Antibody replacements at the surface of a Pseudomonas LprI-like protein

The target was a Pseudomonas protein containing a lysozyme inhibitor LprI-like N-terminal domain, and the binder was an antibody Fv.

Target sequence: MKVAMSGLLLLLGSTLVHAESAAFGSCMKAAQTTASMSECSQAELKREDARLNQAYKQAMASLEPAQQGKLRDAQRLWLKYRDANCALYYTLTGGTLDILNGGACTLDMTKARADELAGLPEH

Starting heavy and light chains: VH: QVQLVQSGAEVKKPGASVKVSCKASGYTFTDYAMHWVRQAPGQGLEWVGWIAPTYEDTFYAQKFRGRVTMTRDTSISTAYMELSRLRSDDTAVYYCARDLWGSFPHFFGYWGRGTLVTVSS VL: QAVLTQPPSVSGAPGQRVTISCTGSSSNIGAGYLVHWYQQLPGTAPKLLIYGKDLRPSGVPDRFSGSKSGTSASLAITGLQAEDEADYYCQSYDPSLDSVVFGGGTQLTVL

The two are predicted to dock like this:
């Protein structure tokens, strides 16, 4: 069941995504400024980062030491890549909305990575 | 409320090492990187580096690579910065600082009060 | 040597407007990287004043404002008050240095 939705992969991302979407949606409805919209995105990012971190710990616990090293190296490179990729959006137009677009990039990439790690072979 | 409580002032001889601590409270310690910024007397701010909240990764400004080590103990919500082979021009106040958002772009919403490290013969 | 250049000092009378410039290069501010500002009162840690070029954290009065253009950013303080006497630092990011970078600081004197 969870595999068909959220917590284990976005075949299933629905359960975890529904909870995230509700809180994020409510926050964005109340937000009236770029700053308050950014706060909504950062709150959702904290929830997705927690999900990513949990998926990473579970994946590490399921791996042998050699594969643990590979995952750690991949995750460090992914973090650098996410920040470099999303820096493009933080600088894309020079306009006021770059803050929101960079934040959305960071959030979307973090969601996708959490799904990838949640889908690794399990024990 | 976020608080960052730093260890007390240190006096060191050239060639020694110093380890400064920063105890965090009021937030989930493992959700945010800890940055270190120093300020020599009468001078400006200089970024030293950071320790990532996860994956045990560190990033050091090029000037400090090879001399600085940043670690943490998540069981007591404490970050550490160790600087070795001290020189007189390492005399500075060393601040720990937390990102406001915890991700790029990095800008610091919370600061410790600083730890004065004095390096003198 | 600071990566971003600020004037060493500025001054103004109570009630007046002052500006503090922050000049970078094509590798940092000129590449579109955001600029943040800190106030440091004597004997204290820096405090975040402006982020994302022109956004204020909760609790910072609207007489503090920021802007960015080209390779430079500016902090403006209107309605200058005695408690504004402090050092002010700008901050950005420089990917060529793989580093957070700061300005050299500006000492504001309120006359």
């Amino acid at each position: 069941m969870k595999v068909a939705m959220s917590g284990l992969l976005l075949l299933l991302g629905s359960t975890l995504v529904h909870a995230e979407s509700a809180a994020f949606g409510s926050c964005m409805k109340a937000a009236q400024t770029t700053a308050s919209m950014s706060e909504c995105s950062q709150a959702e990012l904290k929830r997705e980062d927690a999900r990513l971190n949990q998926a990473y710990k579970q994946a590490m616990a399921s791996l042998e030491p050699a594969q643990q090293g590979k995952l750690r190296d991949a995750q460090r490179l992914w973090l650098k890549y996410r920040d470099a990729n999303c820096a493009l959006y933080y600088t894309l137009t020079g306009g006021t909305l770059d803050i929101l677009n960079g934040g959305a990039c960071t959030l979307d990439m973090t969601k996708a990575r959490a799904d990838e790690l949640a889908g690794l072979p399990e024990h | 409320q976020v608080q960052l409580v730093q260890s007390g002032a240190e006096v060191k001889k050239p060639g020694a090492s110093v380890k400064v601590s920063c105890k965090a409270s009021g937030y989930t310690f493992t959700d945010y990187a800890m940055h270190w910024v120093r300020q020599a007397p009468g001078q400006g701010l200089e970024w030293v580096g950071w320790i990532a909240p996860t994956y045990e990764d560190t990033f050091y400004a090029q000037k400090f690579r090879g001399r600085v080590t940043m670690t943490r103990d998540t069981s007591i919500s404490t970050a550490y910065m160790e600087l070795s082979r001290l020189r007189s021009d390492d005399t500075a106040v060393y601040y720990c600082a937390r990102d406001l958002w915890g991700s790029f772009p990095h800008f610091f919403g919370y600061w410790g009060r600083g730890t004065l490290v004095t390096v003198s013969s | 040597q600071a990566v971003l250049t600020q004037p060493p000092s500025v001054s103004g009378a109570p009630g007046q407007r002052v500006t503090i410039s922050c000049t970078g290069s094509s590798s940092n501010i000129g590449a579109g990287y955001l600029v943040h500002w800190y106030q440091q009162l004597p004997g204290t840690a820096p405090k975040l004043l402006i982020y994302g070029k022109d956004l204020r954290p909760s609790g910072v009065p609207d007489r503090f404002s920021g802007s960015k253009s080209g390779t430079s950013a500016s902090l403006a303080i209107t309605g200058l008050q005695a408690e504004d006497e402090a050092d002010y630092y700008c901050q950005s990011y420089d990917p060529s240095l793989d580093s957070v970078v700061f300005g050299g600081g500006t000492q504001l004197t309120v006359l």

The site was mostly helical. It included a polar stretch of the target around Gln42, Lys46 and Asp49, a patch around Tyr56 and Arg76, and a surface around Tyr90 and Ile99, with a short loop at Gly94 and Gly95.

All structures and outcomes here were computed, and none was tested experimentally. Numbering is sequential along each chain rather than by an antibody scheme, and binder residues are marked heavy or light. Each mutant was made from, and compared with, the best design so far, called the reference.

1. Once leucine stood in place of heavy Pro105, the predicted interaction with the target was severely undermined. This CDR-H3 proline had rested against target Tyr90, whereas the mutant could not be placed reliably on the target. Proline restricts the backbone, so it may have held the loop in a useful shape. The starting design remained the reference.

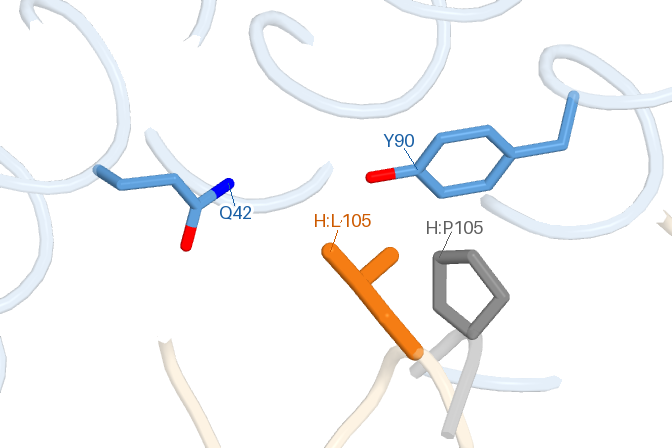
Leucine (orange) in place of heavy Pro105 (gray), laid onto the earlier design's pose, with target Gln42 and Tyr90 (blue). Here and below, any dashes link polar atoms that lie close in one sampled model; only those that persist from model to model count as bonds in the text.

2. Benchmarked against the reference, the mutant with leucine in place of heavy Gly102 ranked far higher for predicted binding. The CDR-H3 glycine had made no steady contact. Leucine lay against target Lys46 and Asp49 and formed a backbone hydrogen bond to target Gln42, while light Leu55 gained contact with target Thr34. The side chain probably filled empty space, since even charged residues offer carbon atoms for packing. This mutant became the reference.

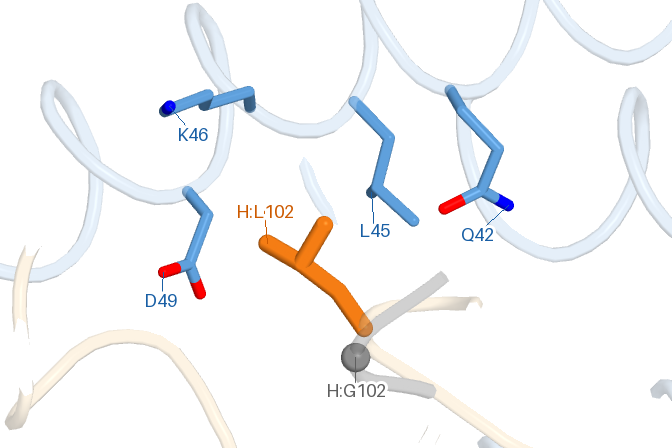
Leucine in place of heavy Gly102, with target Gln42, Leu45, Lys46 and Asp49.

3. Following two replacements, tryptophan in place of heavy Tyr55 and tyrosine in place of light Leu34, the antibody was predicted to bind more weakly. In CDR-H2, tryptophan hydrogen-bonded to target Tyr56 and reached Leu79, but the old bonds to target Gln75 and Arg76 disappeared. Heavy Glu56 also lost its links to target Arg72 and Arg76. New contacts between the CDR-L1 tyrosine and target Tyr90 apparently did not compensate, and neither replacement was kept.

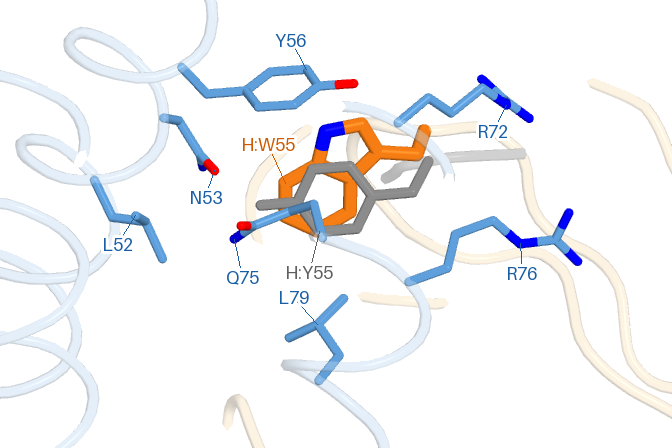
Tryptophan in place of heavy Tyr55, with target Tyr56, Arg72, Gln75, Arg76 and Leu79.

4. With asparagine in place of heavy Ala52 and phenylalanine in place of heavy Thr54, both in CDR-H2, the modelled hold on the target tightened. Threonine had only grazed target Asn53, whereas the ring spread across Asn53, Tyr56 and Lys57. The new asparagine just brushed target Leu79, making the ring the likelier contributor, though the pair could not establish that. Both were carried forward, despite heavy Glu56 losing its links to target Arg72 and Arg76.

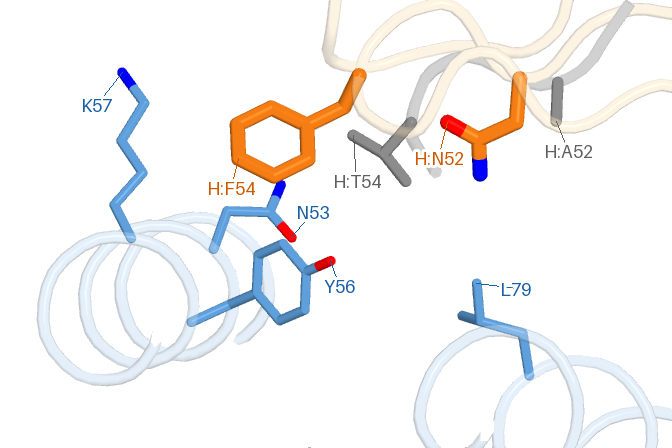
Phenylalanine in place of heavy Thr54 and asparagine in place of heavy Ala52, with target Asn53, Tyr56, Lys57 and Leu79.

5. The mutant with glutamine in place of heavy Phe54 had a far looser predicted grip than before. Glutamine still touched target Asn53 but not Tyr56 or Lys57, and hydrogen bonds to target Gln75 and Gln42 vanished elsewhere. This single replacement suggested that a flexible amide could not substitute for a broad, nonpolar ring. Phenylalanine stayed.

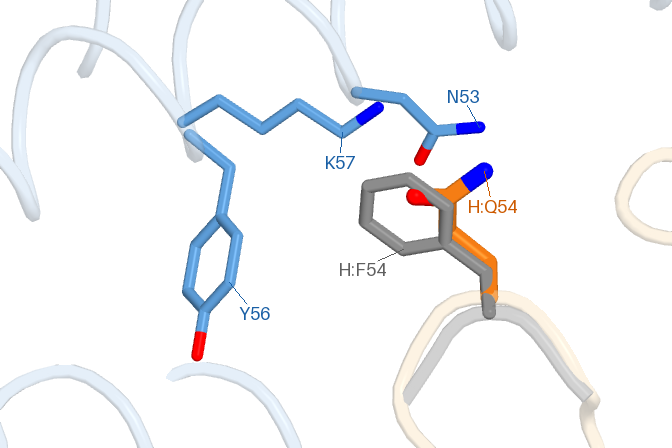
Glutamine in place of heavy Phe54, with target Asn53, Tyr56 and Lys57.

6. Glutamine in place of heavy Asp57 and asparagine in place of light Lys53, compared with the reference, produced tighter predicted binding. In CDR-H2, salt bridges to target Arg76 and Lys80 gave way to a hydrogen bond with the Arg76 backbone. In CDR-L2, lysine had skimmed target Gly94 to Thr96, while the shorter asparagine hydrogen-bonded to Thr96. Light Gly52 and Asp54 also engaged that threonine, and light Lys68 bonded to the backbone of target Gly94. This network may have helped, but the two effects were not separated. Both replacements entered the reference.

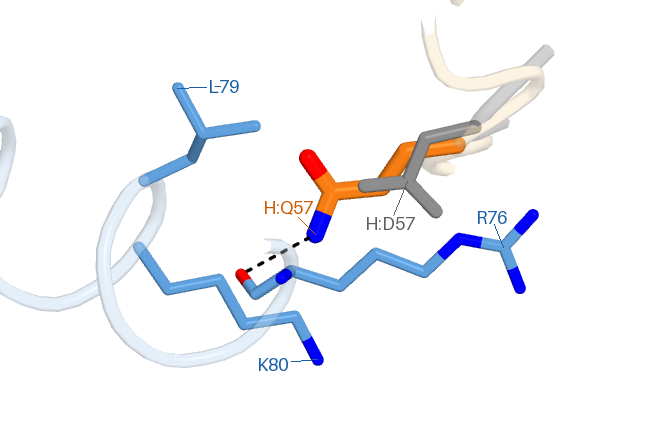
Glutamine in place of heavy Asp57, with target Arg76, Leu79 and Lys80.

7. Once threonine stood in place of heavy Phe54 and leucine in place of light Ala31, the computed interaction was weakened. Threonine reached target Asn53 but left Tyr56 and Lys57, while the CDR-L1 leucine, like alanine, scarcely met target Thr91. The missing ring was the more plausible cause, and both replacements were dropped.

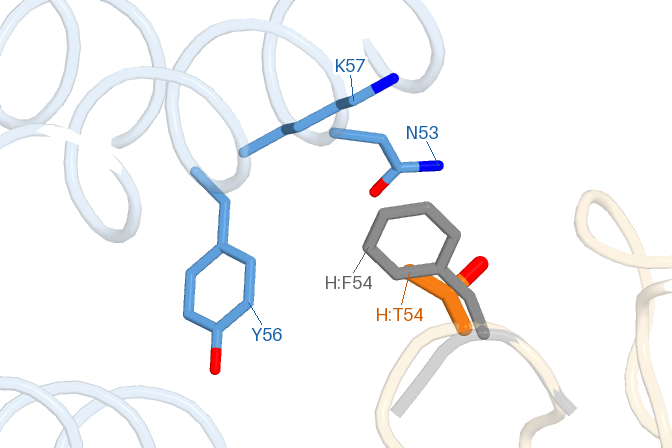
Threonine in place of heavy Phe54, with target Asn53, Tyr56 and Lys57.

8. Against the reference, the mutant with glutamine in place of heavy Phe59 and valine in place of heavy Pro105 ranked lower for predicted binding. The CDR-H2 phenylalanine's contact with target Lys80 was lost. Valine still met target Tyr90, but heavy Trp101 no longer did, and light Asn53 lost its bond to target Thr96. CDR-H3 may have shifted without its proline. Neither replacement was retained.

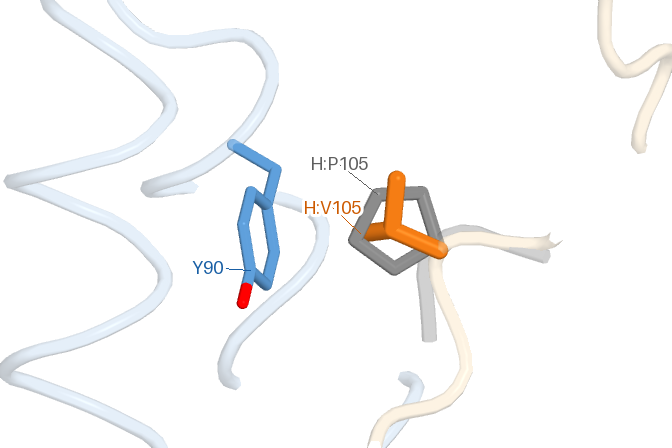
Valine in place of heavy Pro105, with target Tyr90.

9. Following the introduction of leucine in place of heavy Phe54 and tyrosine in place of heavy Phe104, the antibody was expected to bind far more weakly. The CDR-H3 tyrosine kept the contacts with target Asp83, Ala87 and Tyr90. Leucine failed to reach target Tyr56 and Lys57, and several light-chain contacts with target Thr96 lapsed. Hydrophobicity alone seemed insufficient at heavy position 54, although a cost from the added hydroxyl remained possible. The reference stood.

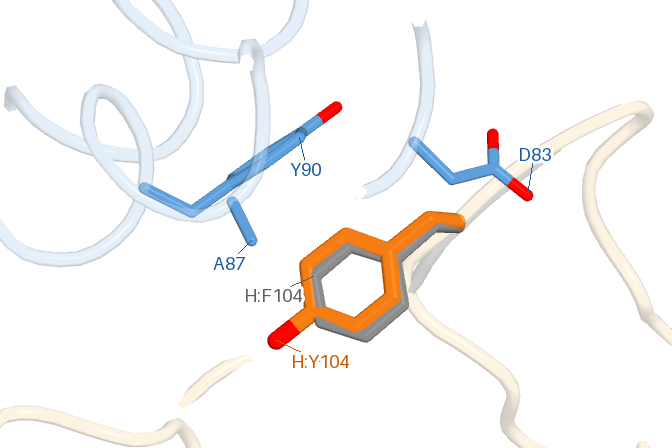
Tyrosine in place of heavy Phe104, with target Asp83, Ala87 and Tyr90.

10. With tyrosine in place of heavy Gln57 and glutamine in place of heavy Phe59, the predicted hold was essentially unchanged. Tyrosine lay against target Arg76 without the former hydrogen bond, and the phenylalanine's contact with target Lys80 disappeared. Heavy Glu56 regained a backbone hydrogen bond to target Arg76, perhaps offsetting these losses. The pair was not adopted.

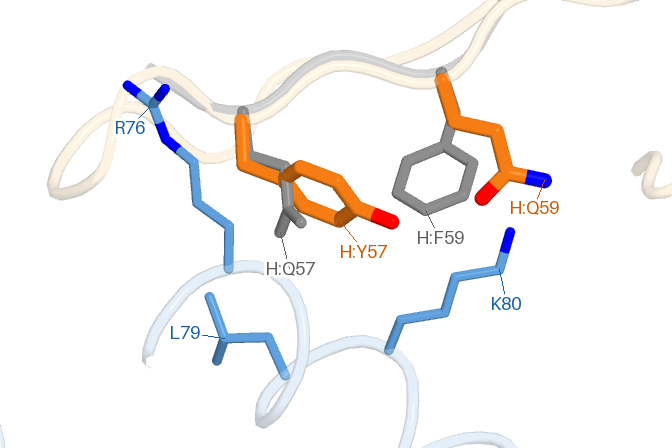
Tyrosine in place of heavy Gln57 and glutamine in place of heavy Phe59, with target Arg76, Leu79 and Lys80.

11. The mutant with histidine in place of heavy Phe59 and lysine in place of light Ala31 had a modelled grip about as tight as before. Histidine lost touch with target Lys80, the new lysine only grazed target Thr91, as alanine had, and heavy Gln57 picked up target Leu79. Packing against that target lysine therefore seemed to matter little. The reference was retained.

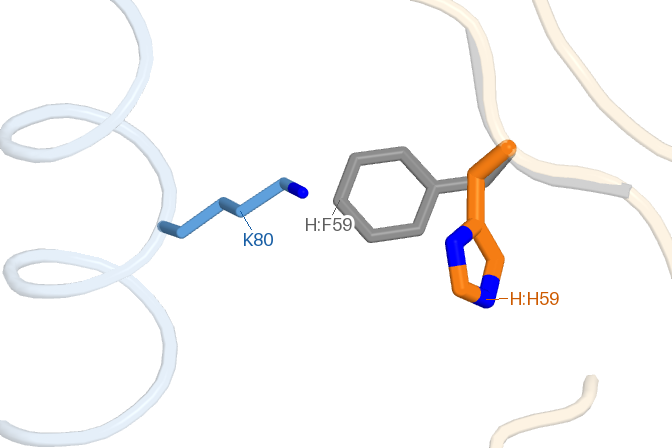
Histidine in place of heavy Phe59, with target Lys80.

12. Tryptophan in place of heavy Tyr32 and phenylalanine in place of heavy Pro105 produced far looser predicted binding than the reference. The CDR-H1 tryptophan made fuller contact with target Lys46, and phenylalanine still met target Tyr90. However, heavy Trp101 left target Tyr90, and light Asn53 traded its bond to target Thr96 for one to Gly94. Removing proline may again have disturbed the fit, though the tryptophan's share was unknown. Both were discarded.

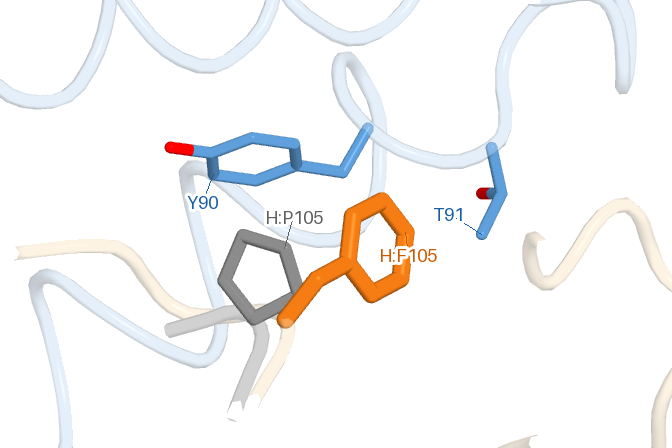
Phenylalanine in place of heavy Pro105, with target Tyr90 and Thr91.

13. Once methionine stood in place of heavy Trp101 in CDR-H3, the predicted interaction was roughly preserved. Methionine retained contact with target Gln42 and Ile99 but not Tyr90. Elsewhere, heavy Phe104 gained a backbone hydrogen bond to target Tyr90, light Tyr51 took over from light Leu34 against target Ile99, and light Asn53 lost its bond to target Thr96. A long nonpolar side chain apparently sufficed, but tryptophan stayed.

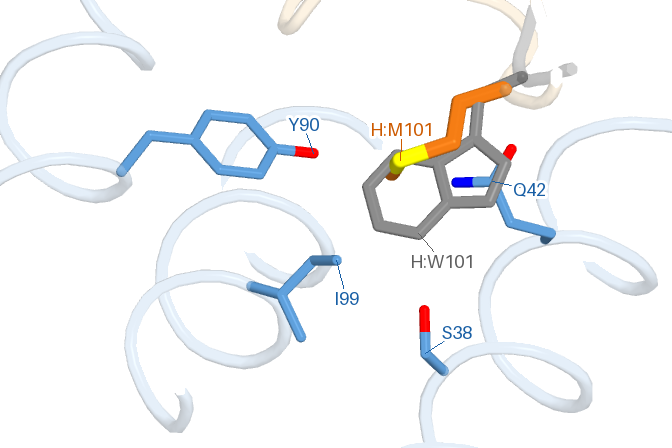
Methionine in place of heavy Trp101, with target Ser38, Gln42, Tyr90 and Ile99.

14. Benchmarked against the reference, the mutant with alanine in place of heavy Leu102 and histidine in place of light Gly52 ranked lower for computed binding. Alanine gave up target Lys46 and Asp49 and hardly reached Gln42. The CDR-L2 histidine met target Ile99, but hydrogen bonds from its loop to target Thr96 were lost. Either reduced packing or a crowded loop could have been responsible, and neither replacement was kept.

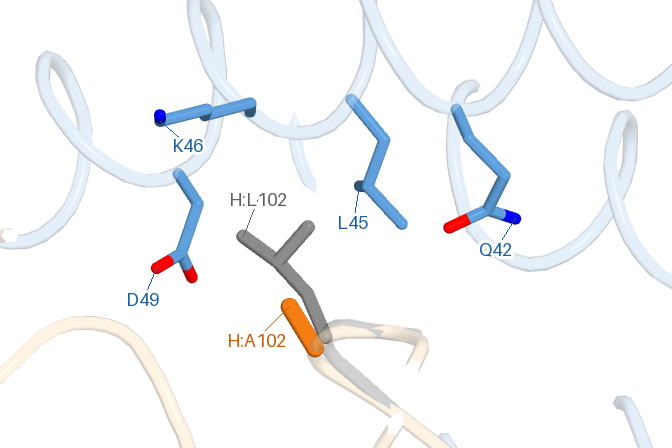
Alanine in place of heavy Leu102, with target Gln42, Leu45, Lys46 and Asp49.

15. Following two CDR-H3 replacements, isoleucine in place of heavy Leu102 and glycine in place of heavy Ser103, the antibody was predicted to bind about as strongly as before. Isoleucine reproduced leucine's contacts and added target Leu45. Glycine, like serine, only brushed target Arg82 and Asp83. Similar aliphatic bulk seemed to do the same job, and the reference was unchanged.

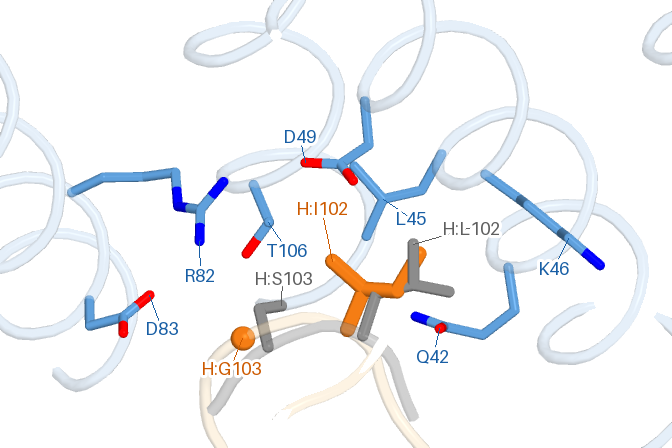
Isoleucine in place of heavy Leu102 and glycine in place of heavy Ser103, with target Gln42, Leu45, Lys46, Asp49, Arg82 and Asp83.

16. With glycine in place of heavy Phe59 and tryptophan in place of heavy Pro105, the modelled hold loosened. Glycine made no lasting contact, while tryptophan extended from target Tyr90 to target Ile99 and Gly102. Yet heavy Trp101 lost target Tyr90, and light Asn53 and Asp54 lost interactions with target Thr96. Extra packing apparently could not make up for these losses, and the pair was set aside.

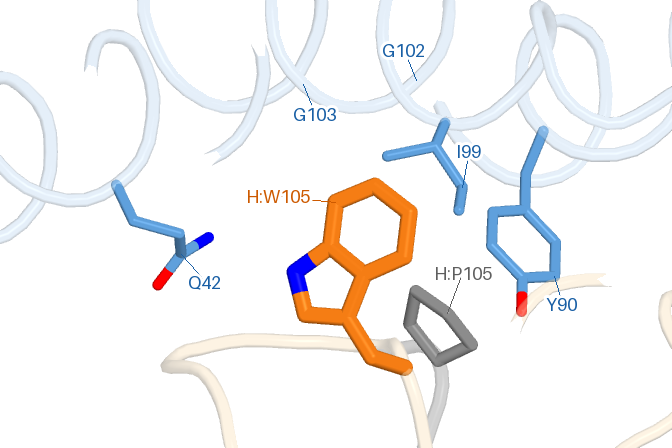
Tryptophan in place of heavy Pro105, with target Gln42, Tyr90, Ile99, Gly102 and Gly103.

17. The mutant with histidine in place of heavy Phe54 and phenylalanine in place of light Leu34 had a looser predicted grip than before. Histidine kept target Asn53 and Tyr56 but lost Lys57. The CDR-L1 phenylalanine added target Tyr90 and Asp98 to the existing Ile99 contact. Either histidine's smaller, more polar ring or the added light-chain bulk may have been costly. Neither was carried forward.

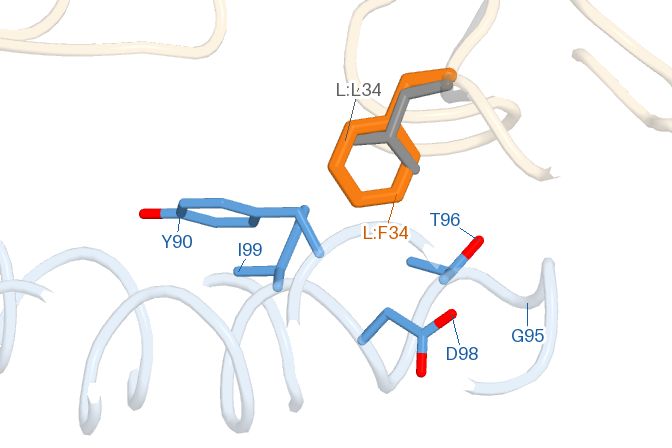
Phenylalanine in place of light Leu34, with target Tyr90, Asp98 and Ile99.

The best design overall was mutant 6, which ranked far above the start for predicted binding and had a confidently modelled interface. It differed from the start in carrying heavy Asn52, Phe54, Gln57 and Leu102, and light Asn53.

Final sequences: VH: QVQLVQSGAEVKKPGASVKVSCKASGYTFTDYAMHWVRQAPGQGLEWVGWINPFYEQTFYAQKFRGRVTMTRDTSISTAYMELSRLRSDDTAVYYCARDLWLSFPHFFGYWGRGTLVTVSS VL: QAVLTQPPSVSGAPGQRVTISCTGSSSNIGAGYLVHWYQQLPGTAPKLLIYGNDLRPSGVPDRFSGSKSGTSASLAITGLQAEDEADYYCQSYDPSLDSVVFGGGTQLTVL

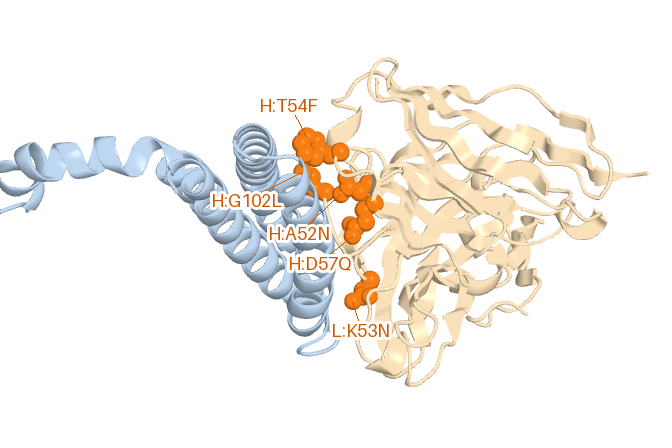
The whole final complex, with the target pale blue, the binder pale orange and side chains that differ from the start as orange spheres.

The predictions most clearly favored aliphatic bulk at heavy position 102, leucine or probably isoleucine, against target Lys46 and Asp49; phenylalanine at heavy 54 across target Asn53, Tyr56 and Lys57; and proline at heavy 105 beside target Tyr90. They also favored, as a pair, neutral hydrogen-bonding amides at heavy 57 and light 53, facing target Arg76 and Thr96 respectively. Heavy Tyr55 and Phe104 supplied further aromatic packing. Heavy 101 accepted tryptophan or methionine, and heavy 59 appeared tolerant.

The predictions argued against shrinking heavy Leu102, putting smaller or more polar residues at heavy 54, or replacing heavy Pro105. Less certainly, because these came in pairs, they disfavored tryptophan at heavy 55 and rings at light 34 or 52. Added bulk tended to suit this target where it filled vacant space and left the hydrogen bonds to target Gln42, Gln75 and Thr96 intact.